Student: The target is a response regulator receiver domain protein from Leptospira: MNPTQGNGTSTTIQTIRILIAEDDHINQIIAKRMFQKSGYEVEIVNNGLEVLTAIRRSKYDIIYLDLIMPELGGFETARRLREEFKESAEPPWIVALTAMSLADEFEEYLESGMDSFISKPYKLEDIRNSIDDYFVRKSK

The starting design is a 78-residue minibinder: MEVEELREKFAEKKAELAELLAKSKDPDNPELYDLFEERLEKALSEVEKGKFKDKKEIEELSKKFDEQFEWLMQLFKQ

Folding the sequences together gives this model.
């Protein structure tokens, strides 16, 4: 019996794991396809509580958080992620998905521990730039 | 925003989106469009039945759909 090598080396070998928290079903489909067209597969959860469950089952390199979600919003989710990973050498990179002006929410971004943000509605190049920024920051 | 203004905006944007869909070759786009259209028409029906009496609420609804219109237009371009 000959082992095959093809199944373990897909054309989209992704070395990072990306999680997106988004409560709107249509936005979830859109986000998944937008990221796929940018070259990345993602996992999606419905809210901040599901983020906290997910990070206990798997390691995620980048977490995108919609700021307005039921149950647990993006700012509080980020705050809890920071506490969960305060002793970690490799905490997840946390990116806010926001429709709001940064100036209106700047202090809360700083207090929550967000690493970056993307303004909604984001474009394919915004996704690519966001992920490139992660790799740049990680190489430093 | 007025209900009539919302209806005209949605009709205009939906026509633009349908035009992009007709040129799209991605087999998943028609199903996504149908799902989105169903939600859009349901929301518009609720507004027309008077569920949103505050013009600020109608404006917020409109902005929420603007995000989805923009994303779908990006997805339907090939």
């Amino acid at each position: 019996m000959n082992p095959t090598q093809g199944n373990g080396t897909s054309t989209t070998i992704q070395t990072i794991r990306i999680l997106i928290a988004e409560d709107d079903h249509i936005n979830q489909i859109i986000a998944k396809r937008m990221f796929q067209k940018s070259g990345y597969e993602v996992e999606i959860v419905n809210n901040g509580l599901e983020v906290l469950t997910a990070i206990r089952r798997s390691k995620y390199d980048i977490i995108y958080l919609d700021l307005i979600m039921p149950e647990l919003g993006g700012f509080e989710t980020a705050r809890r992620l920071r506490e969960e990973f305060k002793e970690s050498a490799e905490p997840p990179w946390i990116v806010a998905l926001t429709a709001m002006s940064l100036a209106d929410e700047f202090e809360e971004y700083l207090e929550s521990g967000m690493d970056s943000f993307i303004s909604k509605p984001y474009k394919l190049e915004d996704i690519r730039n966001s992920i490139d920024d992660y790799f740049v920051r990680k190489s430093k | 925003m007025e209900v009539e203004e919302l209806r005209e905006k949605f009709a205009e944007k939906k026509a633009e989106l349908a035009e992009l869909l007709a040129k799209s070759k991605d087999p998943d786009n028609p199903e996504l469009y149908d799902l989105f259209e169903e939600r859009l028409e349901k929301a518009l029906s609720e507004v027309e039945k008077g569920k949103f009496k505050d013009k600020k609420e109608i404006e917020e609804l409109s902005k929420k759909f603007d995000e989805q219109f923009e994303w779908l237009m990006q997805l339907f371009k090939q």

Where do they meet?

Tutor: The binder's second and third helices cover a target helix bearing Ile26, Ile29, Ile30, Arg33, Met34 and Lys37, along with the target's Asp24 and its loop from Lys120 to Lys123. All structures and binding effects here are computed, not measured. Each trial mutates the binder and is compared with the template, the best design so far.

Student: The first trial is Leu32Ala. Leu32 rests against target Ile29. How would you describe the impact on binding?

Tutor: Negative, most likely. Alanine still touches Ile29, but probably covers less of that hydrophobic side chain. The binder's Asn29 also loses its hydrogen bond to target Arg33.

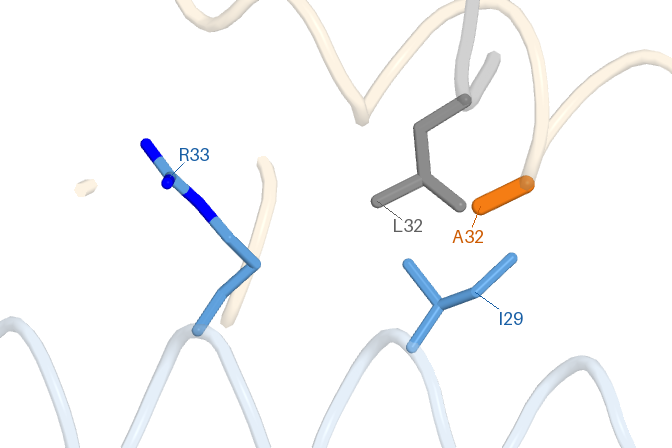
Leu32Ala near target Ile29 and Arg33, with the old side chain gray, the new one orange and target residues blue. Throughout, dashed lines are the polar contacts of just the one model drawn; the description keeps to bonds found in a majority of the models.

Student: Phe36 grazes target Ile26, and Gln68 hydrogen-bonds to target Asp24 and Asn27. Does Phe36Gln + Gln68Met weaken the interaction?

Tutor: Yes, the predicted weakening is severe, and no reliable binding arrangement emerges. Methionine cannot reproduce glutamine's hydrogen bonds, which may be the cause, but the two mutations cannot be separated here.

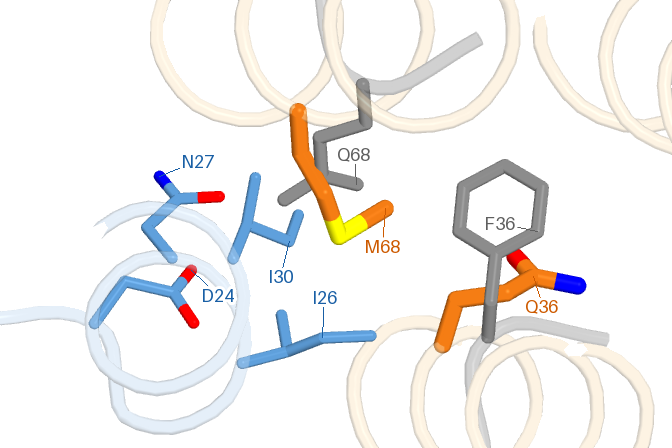
Phe36Gln + Gln68Met, with target Asp24, Ile26, Asn27 and Ile30.

Student: Take that same lightly touching phenylalanine. What is the predicted binding consequence of Phe36Leu?

Tutor: None. Leucine brushes target Ile26 much as phenylalanine does, so the aromatic ring seems dispensable.

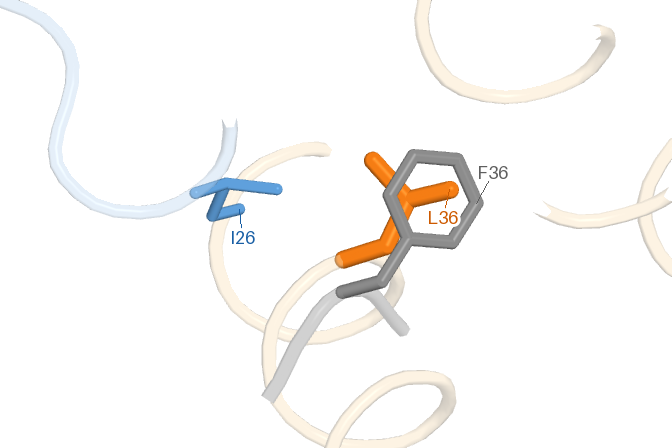
Phe36Leu beside target Ile26.

Student: Trp71, in the third helix, contacts target Ile30, Lys120, Pro121 and Tyr122, and hydrogen-bonds to the Tyr122 backbone. What is the impact of Trp71Leu?

Tutor: Positive, most likely, and this becomes the template. Leucine keeps Ile30, Pro121 and Tyr122 while giving up Lys120 and the hydrogen bond. The contacts alone don't explain the gain; perhaps a smaller hydrophobic side chain fits more easily between the target's helix and loop.

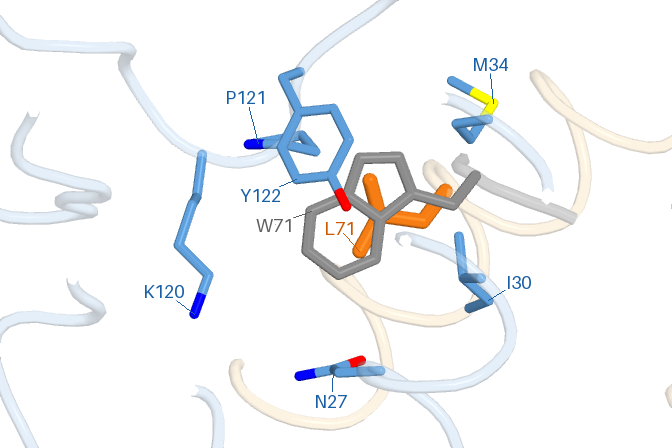
Trp71Leu among target Ile30, Lys120, Pro121 and Tyr122.

Student: Glu67 lies against target Lys120 and forms a salt bridge with it. Does Glu67Trp weaken the interaction?

Tutor: Yes, in the prediction it does. Tryptophan contacts target Ala99 and Pro121 instead, and the binder's Arg39 loses its salt bridge to target Asp24. The bulky ring may shift how the helices sit.

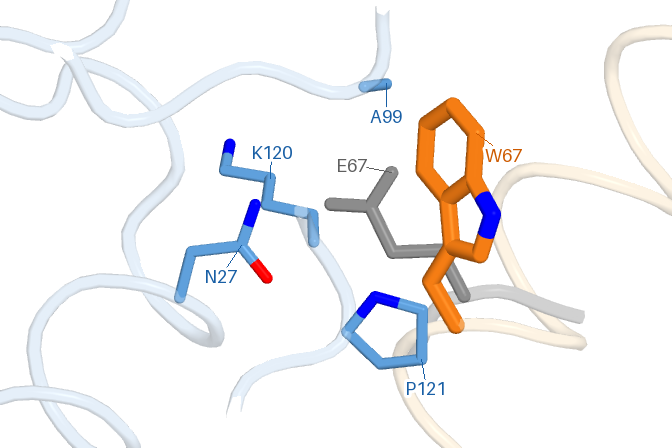
Glu67Trp with target Ala99, Lys120 and Pro121.

Student: Gln78, the binder's terminal residue, touches target Lys37 and Leu124. A verdict on the expected effect of Gln78Met?

Tutor: None. Methionine keeps both neighbors and adds target Met34, but extra contact at a possibly mobile chain end seems to be worth little. Gln78 stays.

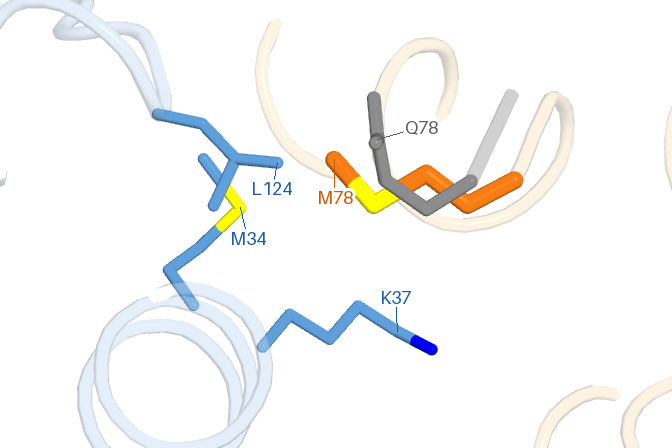
Gln78Met near target Met34, Lys37 and Leu124.

Student: Asp28 only skims target Arg33, and Gln78 has those same two neighbors. How does Asp28Glu + Gln78Leu affect binding?

Tutor: Negatively, most likely. Glu28 forms a salt bridge with target Arg33, and Leu78 adds target Met34. However, the binder's Asp26 loses its own bridge to Arg33, and its Leu75 loses target Lys37. The new contacts may simply displace existing ones, though neither mutation can be singled out.

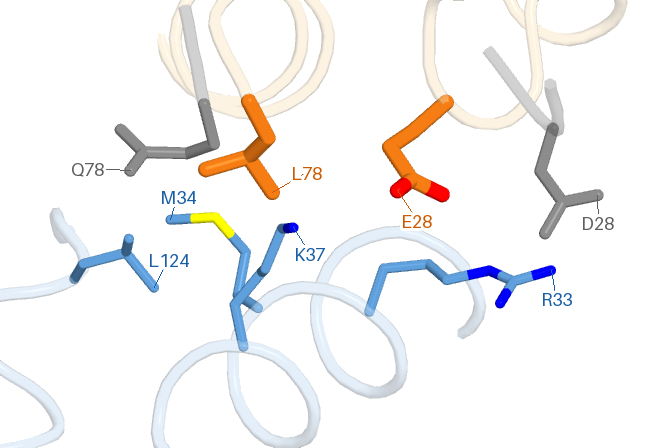
Asp28Glu + Gln78Leu with target Arg33, Met34, Lys37 and Leu124.

Student: Asn29, in the second helix, hydrogen-bonds to target Arg33. Does Asn29Arg weaken the interaction?

Tutor: Yes, modelled binding drops sharply. The new arginine finds no lasting partner on the target. It probably puts an unwelcome positive charge near Arg33, besides removing the hydrogen bond.

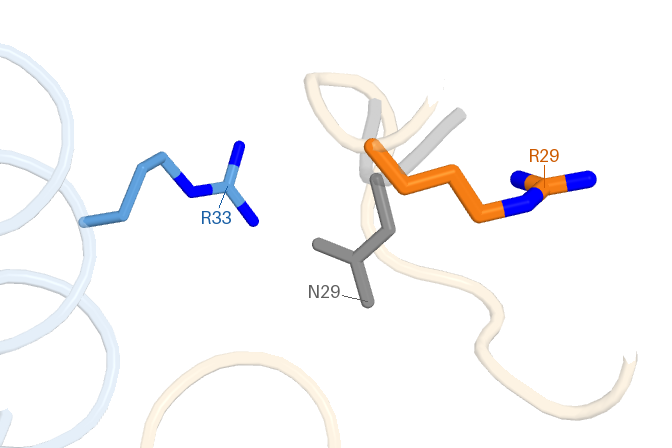
Asn29Arg and target Arg33.

Student: Glu67 pairs with target Lys120, while Leu75 sits against target Arg33, Met34 and Lys37. Your prediction for Glu67Leu + Leu75Trp?

Tutor: Decline, and a large one. Leu67 touches only target Ala99. Trp75 keeps leucine's neighbors and adds target Ile30, but the binder's Asp26 and Asn29 both lose their bonds to target Arg33. Crowding by the ring is plausible, although position 67 may share the blame.

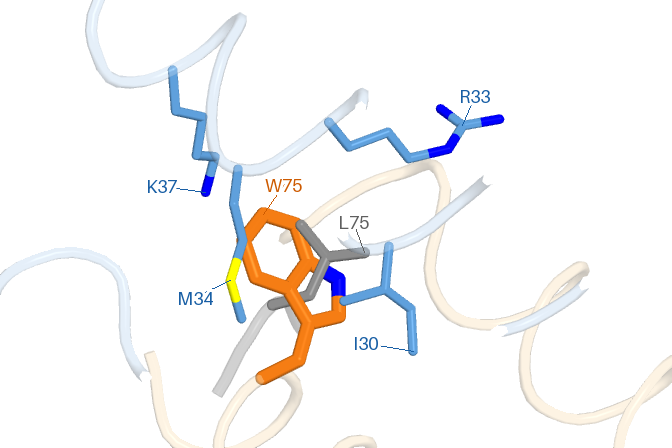
Leu75Trp with target Ile30, Arg33, Met34 and Lys37.

Student: Leu75 and Gln78 both touch target Lys37, among their other neighbors. What impact does Leu75Arg + Gln78Leu have?

Tutor: Strongly negative, most likely, with no dependable model of the complex. Arginine would bring positive charge between target Arg33 and Lys37, so repulsion is a reasonable suspect. Still, Gln78Leu has now appeared in two unfavorable pairs and cannot be cleared.

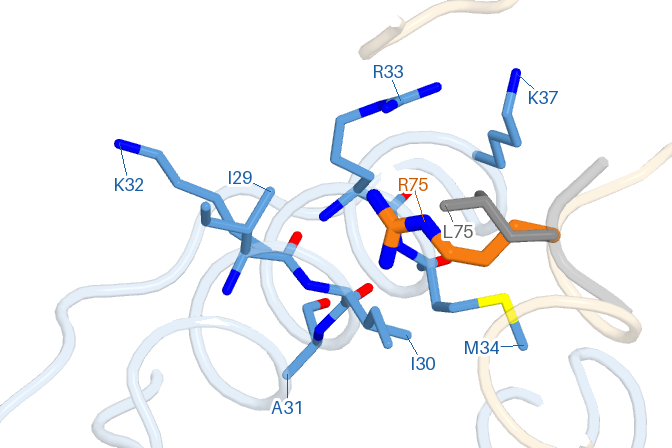
Leu75Arg laid onto the earlier design's pose, near target Ile30, Arg33, Met34 and Lys37.

Student: Leu32 contacts target Ile29, and Lys64 just reaches target Asp24. Does Leu32Gln + Lys64Met weaken the interaction?

Tutor: Yes, it is predicted to weaken greatly. Gln32 makes only glancing contacts, Met64 makes no consistent one, and the binder's Leu35 and Phe36 come away from target Ile26. A polar residue probably suits these isoleucines poorly, which agrees with the alanine result in favoring leucine, but removing the lysine's charge could also matter.

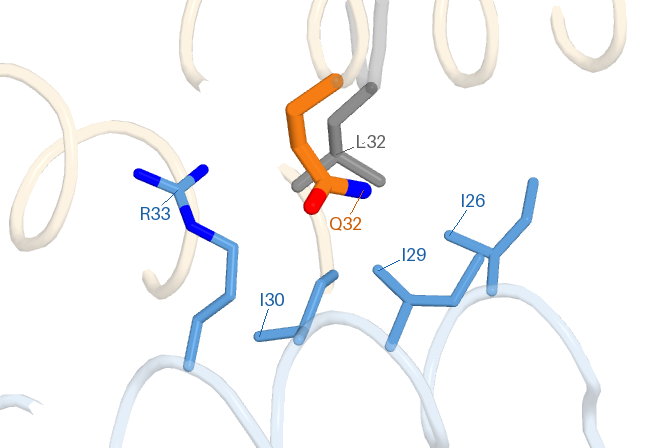
Leu32Gln with target Ile26, Ile29, Ile30 and Arg33.

Student: Leu72 leans on target Ile30. What is the expected consequence of Leu72Asn?

Tutor: Decline, a steep one. Asparagine hardly reaches Ile30. It is similar in size to leucine, but polar and less suited to a helix, so it likely spoils a hydrophobic contact central to the interface.

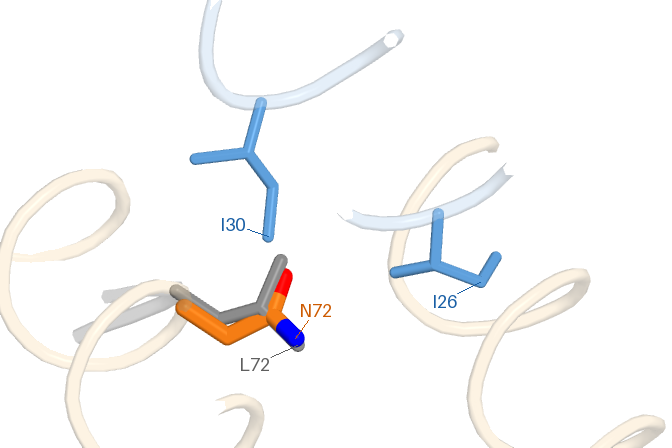
Leu72Asn near target Ile26 and Ile30.

Student: In the template, Gln74 touches target Met34 and Lys123. How would you describe the impact of Gln74Met?

Tutor: Negligible, most likely. Methionine trades those neighbors for target Pro121, apparently an even exchange, so Gln74 remains.

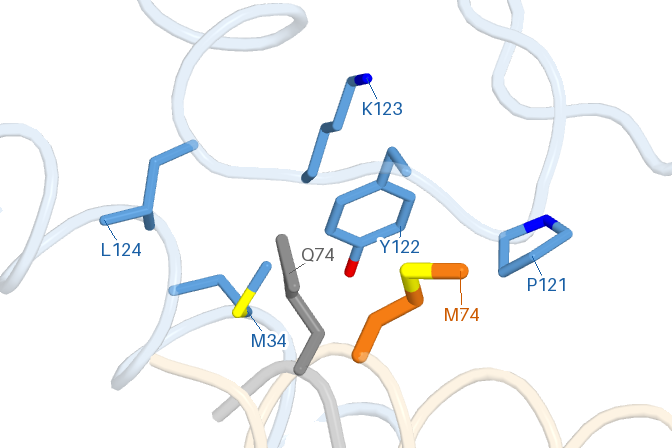
Gln74Met with target Met34, Pro121 and Lys123.

Student: Glu67 bridges to target Lys120, and Leu71 nestles against target Ile30, Pro121 and Tyr122. Does Glu67Asp + Leu71Phe weaken the interaction?

Tutor: Yes, the computed interaction is weaker. The shorter aspartate loses Lys120 and only grazes Pro121, while phenylalanine keeps leucine's three neighbors. Either the lost reach or the return of an aromatic ring at 71 could be responsible.

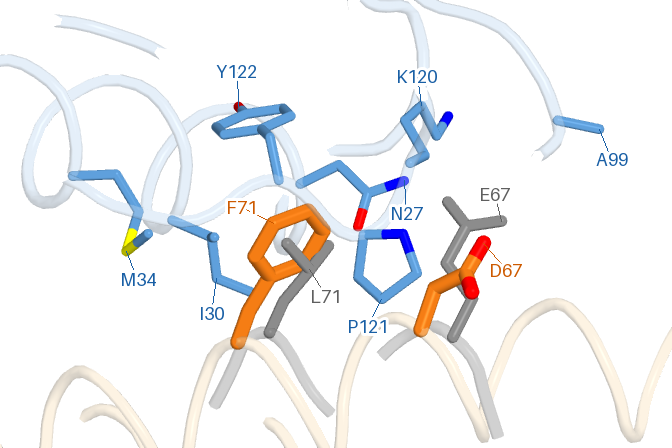
Glu67Asp + Leu71Phe with target Ile30, Lys120, Pro121 and Tyr122.

Student: Arg39 forms a salt bridge with target Asp24 and lies along target Ile26. A verdict on the predicted effect of Arg39Ala?

Tutor: None. Alanine loses the bridge and scarcely touches Ile26, and the binder's Leu35 and Phe36 also lose that isoleucine. Its Gln68 and Gln74 gain contacts that might compensate, but the bridge appears nonessential. The template keeps Arg39.

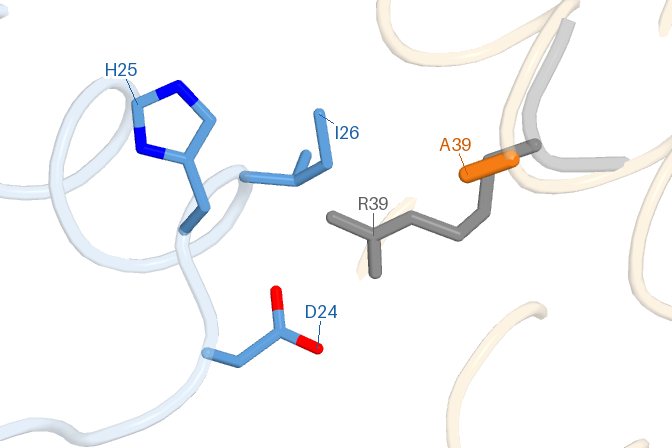
Arg39Ala with target Asp24, His25 and Ile26.

Student: Back to Leu75, against target Arg33, Met34 and Lys37. What is the impact of Leu75Asp?

Tutor: Strongly negative, most likely. Aspartate gains a salt bridge with Arg33 and touches target Ile30, but loses Met34 and Lys37. Despite the surrounding charges, this spot seems to need a hydrophobic side chain against the methionine and the carbon chains of the arginine and lysine. That would fit the arginine variant too, while tryptophan may be too large.

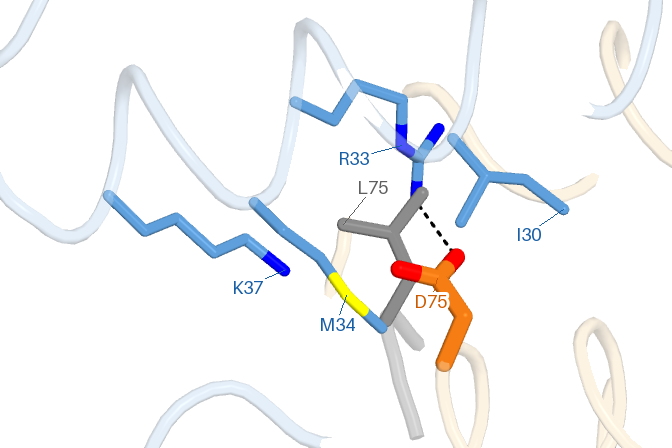
Leu75Asp with target Ile30, Arg33, Met34 and Lys37.

Student: Val3, in the first helix, has no stable contact with the target, and Glu67 has its bridge to target Lys120. Does Val3Tyr + Glu67Ile weaken the interaction?

Tutor: No, the interaction is predicted to tighten, and both mutations enter the template. Ile67 gives up the salt bridge but lies against target Lys120 and Pro121, whereas tryptophan, leucine and aspartate all lose Lys120. Its compact, branched shape may suit that loop. Tyr3 stays clear of the target, which points toward Ile67, but an indirect effect from the tyrosine cannot be excluded.

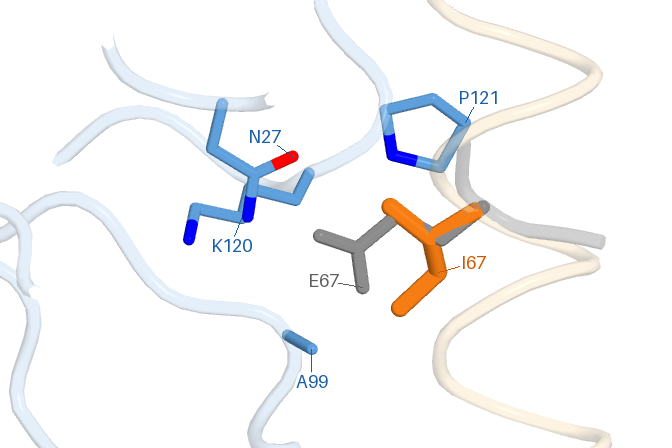
Glu67Ile with target Ala99, Lys120 and Pro121.

Student: Which design is best overall?

Tutor: That one, carrying Val3Tyr + Glu67Ile + Trp71Leu. It is predicted to bind better than the starting design, with a confidently modelled interface: MEYEELREKFAEKKAELAELLAKSKDPDNPELYDLFEERLEKALSEVEKGKFKDKKEIEELSKKFDIQFELLMQLFKQ

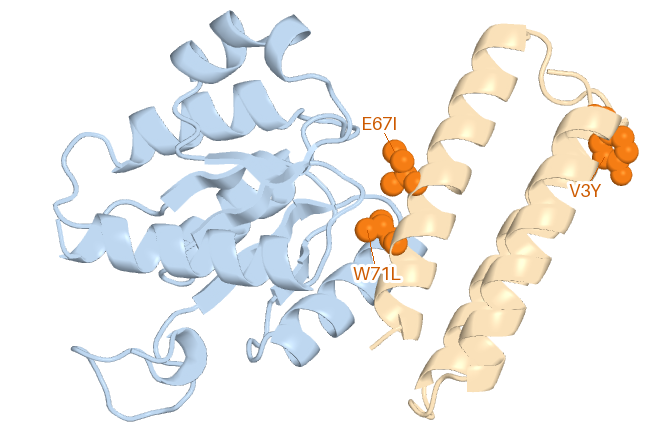
The final complex, with the target pale blue, the binder pale orange and side chains that differ from the start as orange spheres.

Student: So what does this target want from a binder?

Tutor: The predictions favor medium-sized aliphatic side chains across the center. That means binder Leu32 on target Ile29, Leu72 on target Ile30, Leu71 between that isoleucine and the target's Pro121 and Tyr122, and Leu75 against target Arg33, Met34 and Lys37. Isoleucine at 67 appears to extend this surface to the target's Lys120, though that evidence comes from a paired change.

Around the center, they favor keeping binder Asn29 near target Arg33 and, more tentatively, Gln68 for its hydrogen bonds to target Asp24 and Asn27. There is more freedom at binder positions 36, 39, 74 and 78, which tolerate leucine, alanine, methionine and methionine respectively.

The predictions disfavor shrinking Leu32, putting polar or charged residues at 72 or 75, and adding positive charge near target Arg33. Tryptophan fares poorly at 67 and 71, and possibly at 75. Above all, they argue against giving up a well-fitting leucine to gain a salt bridge.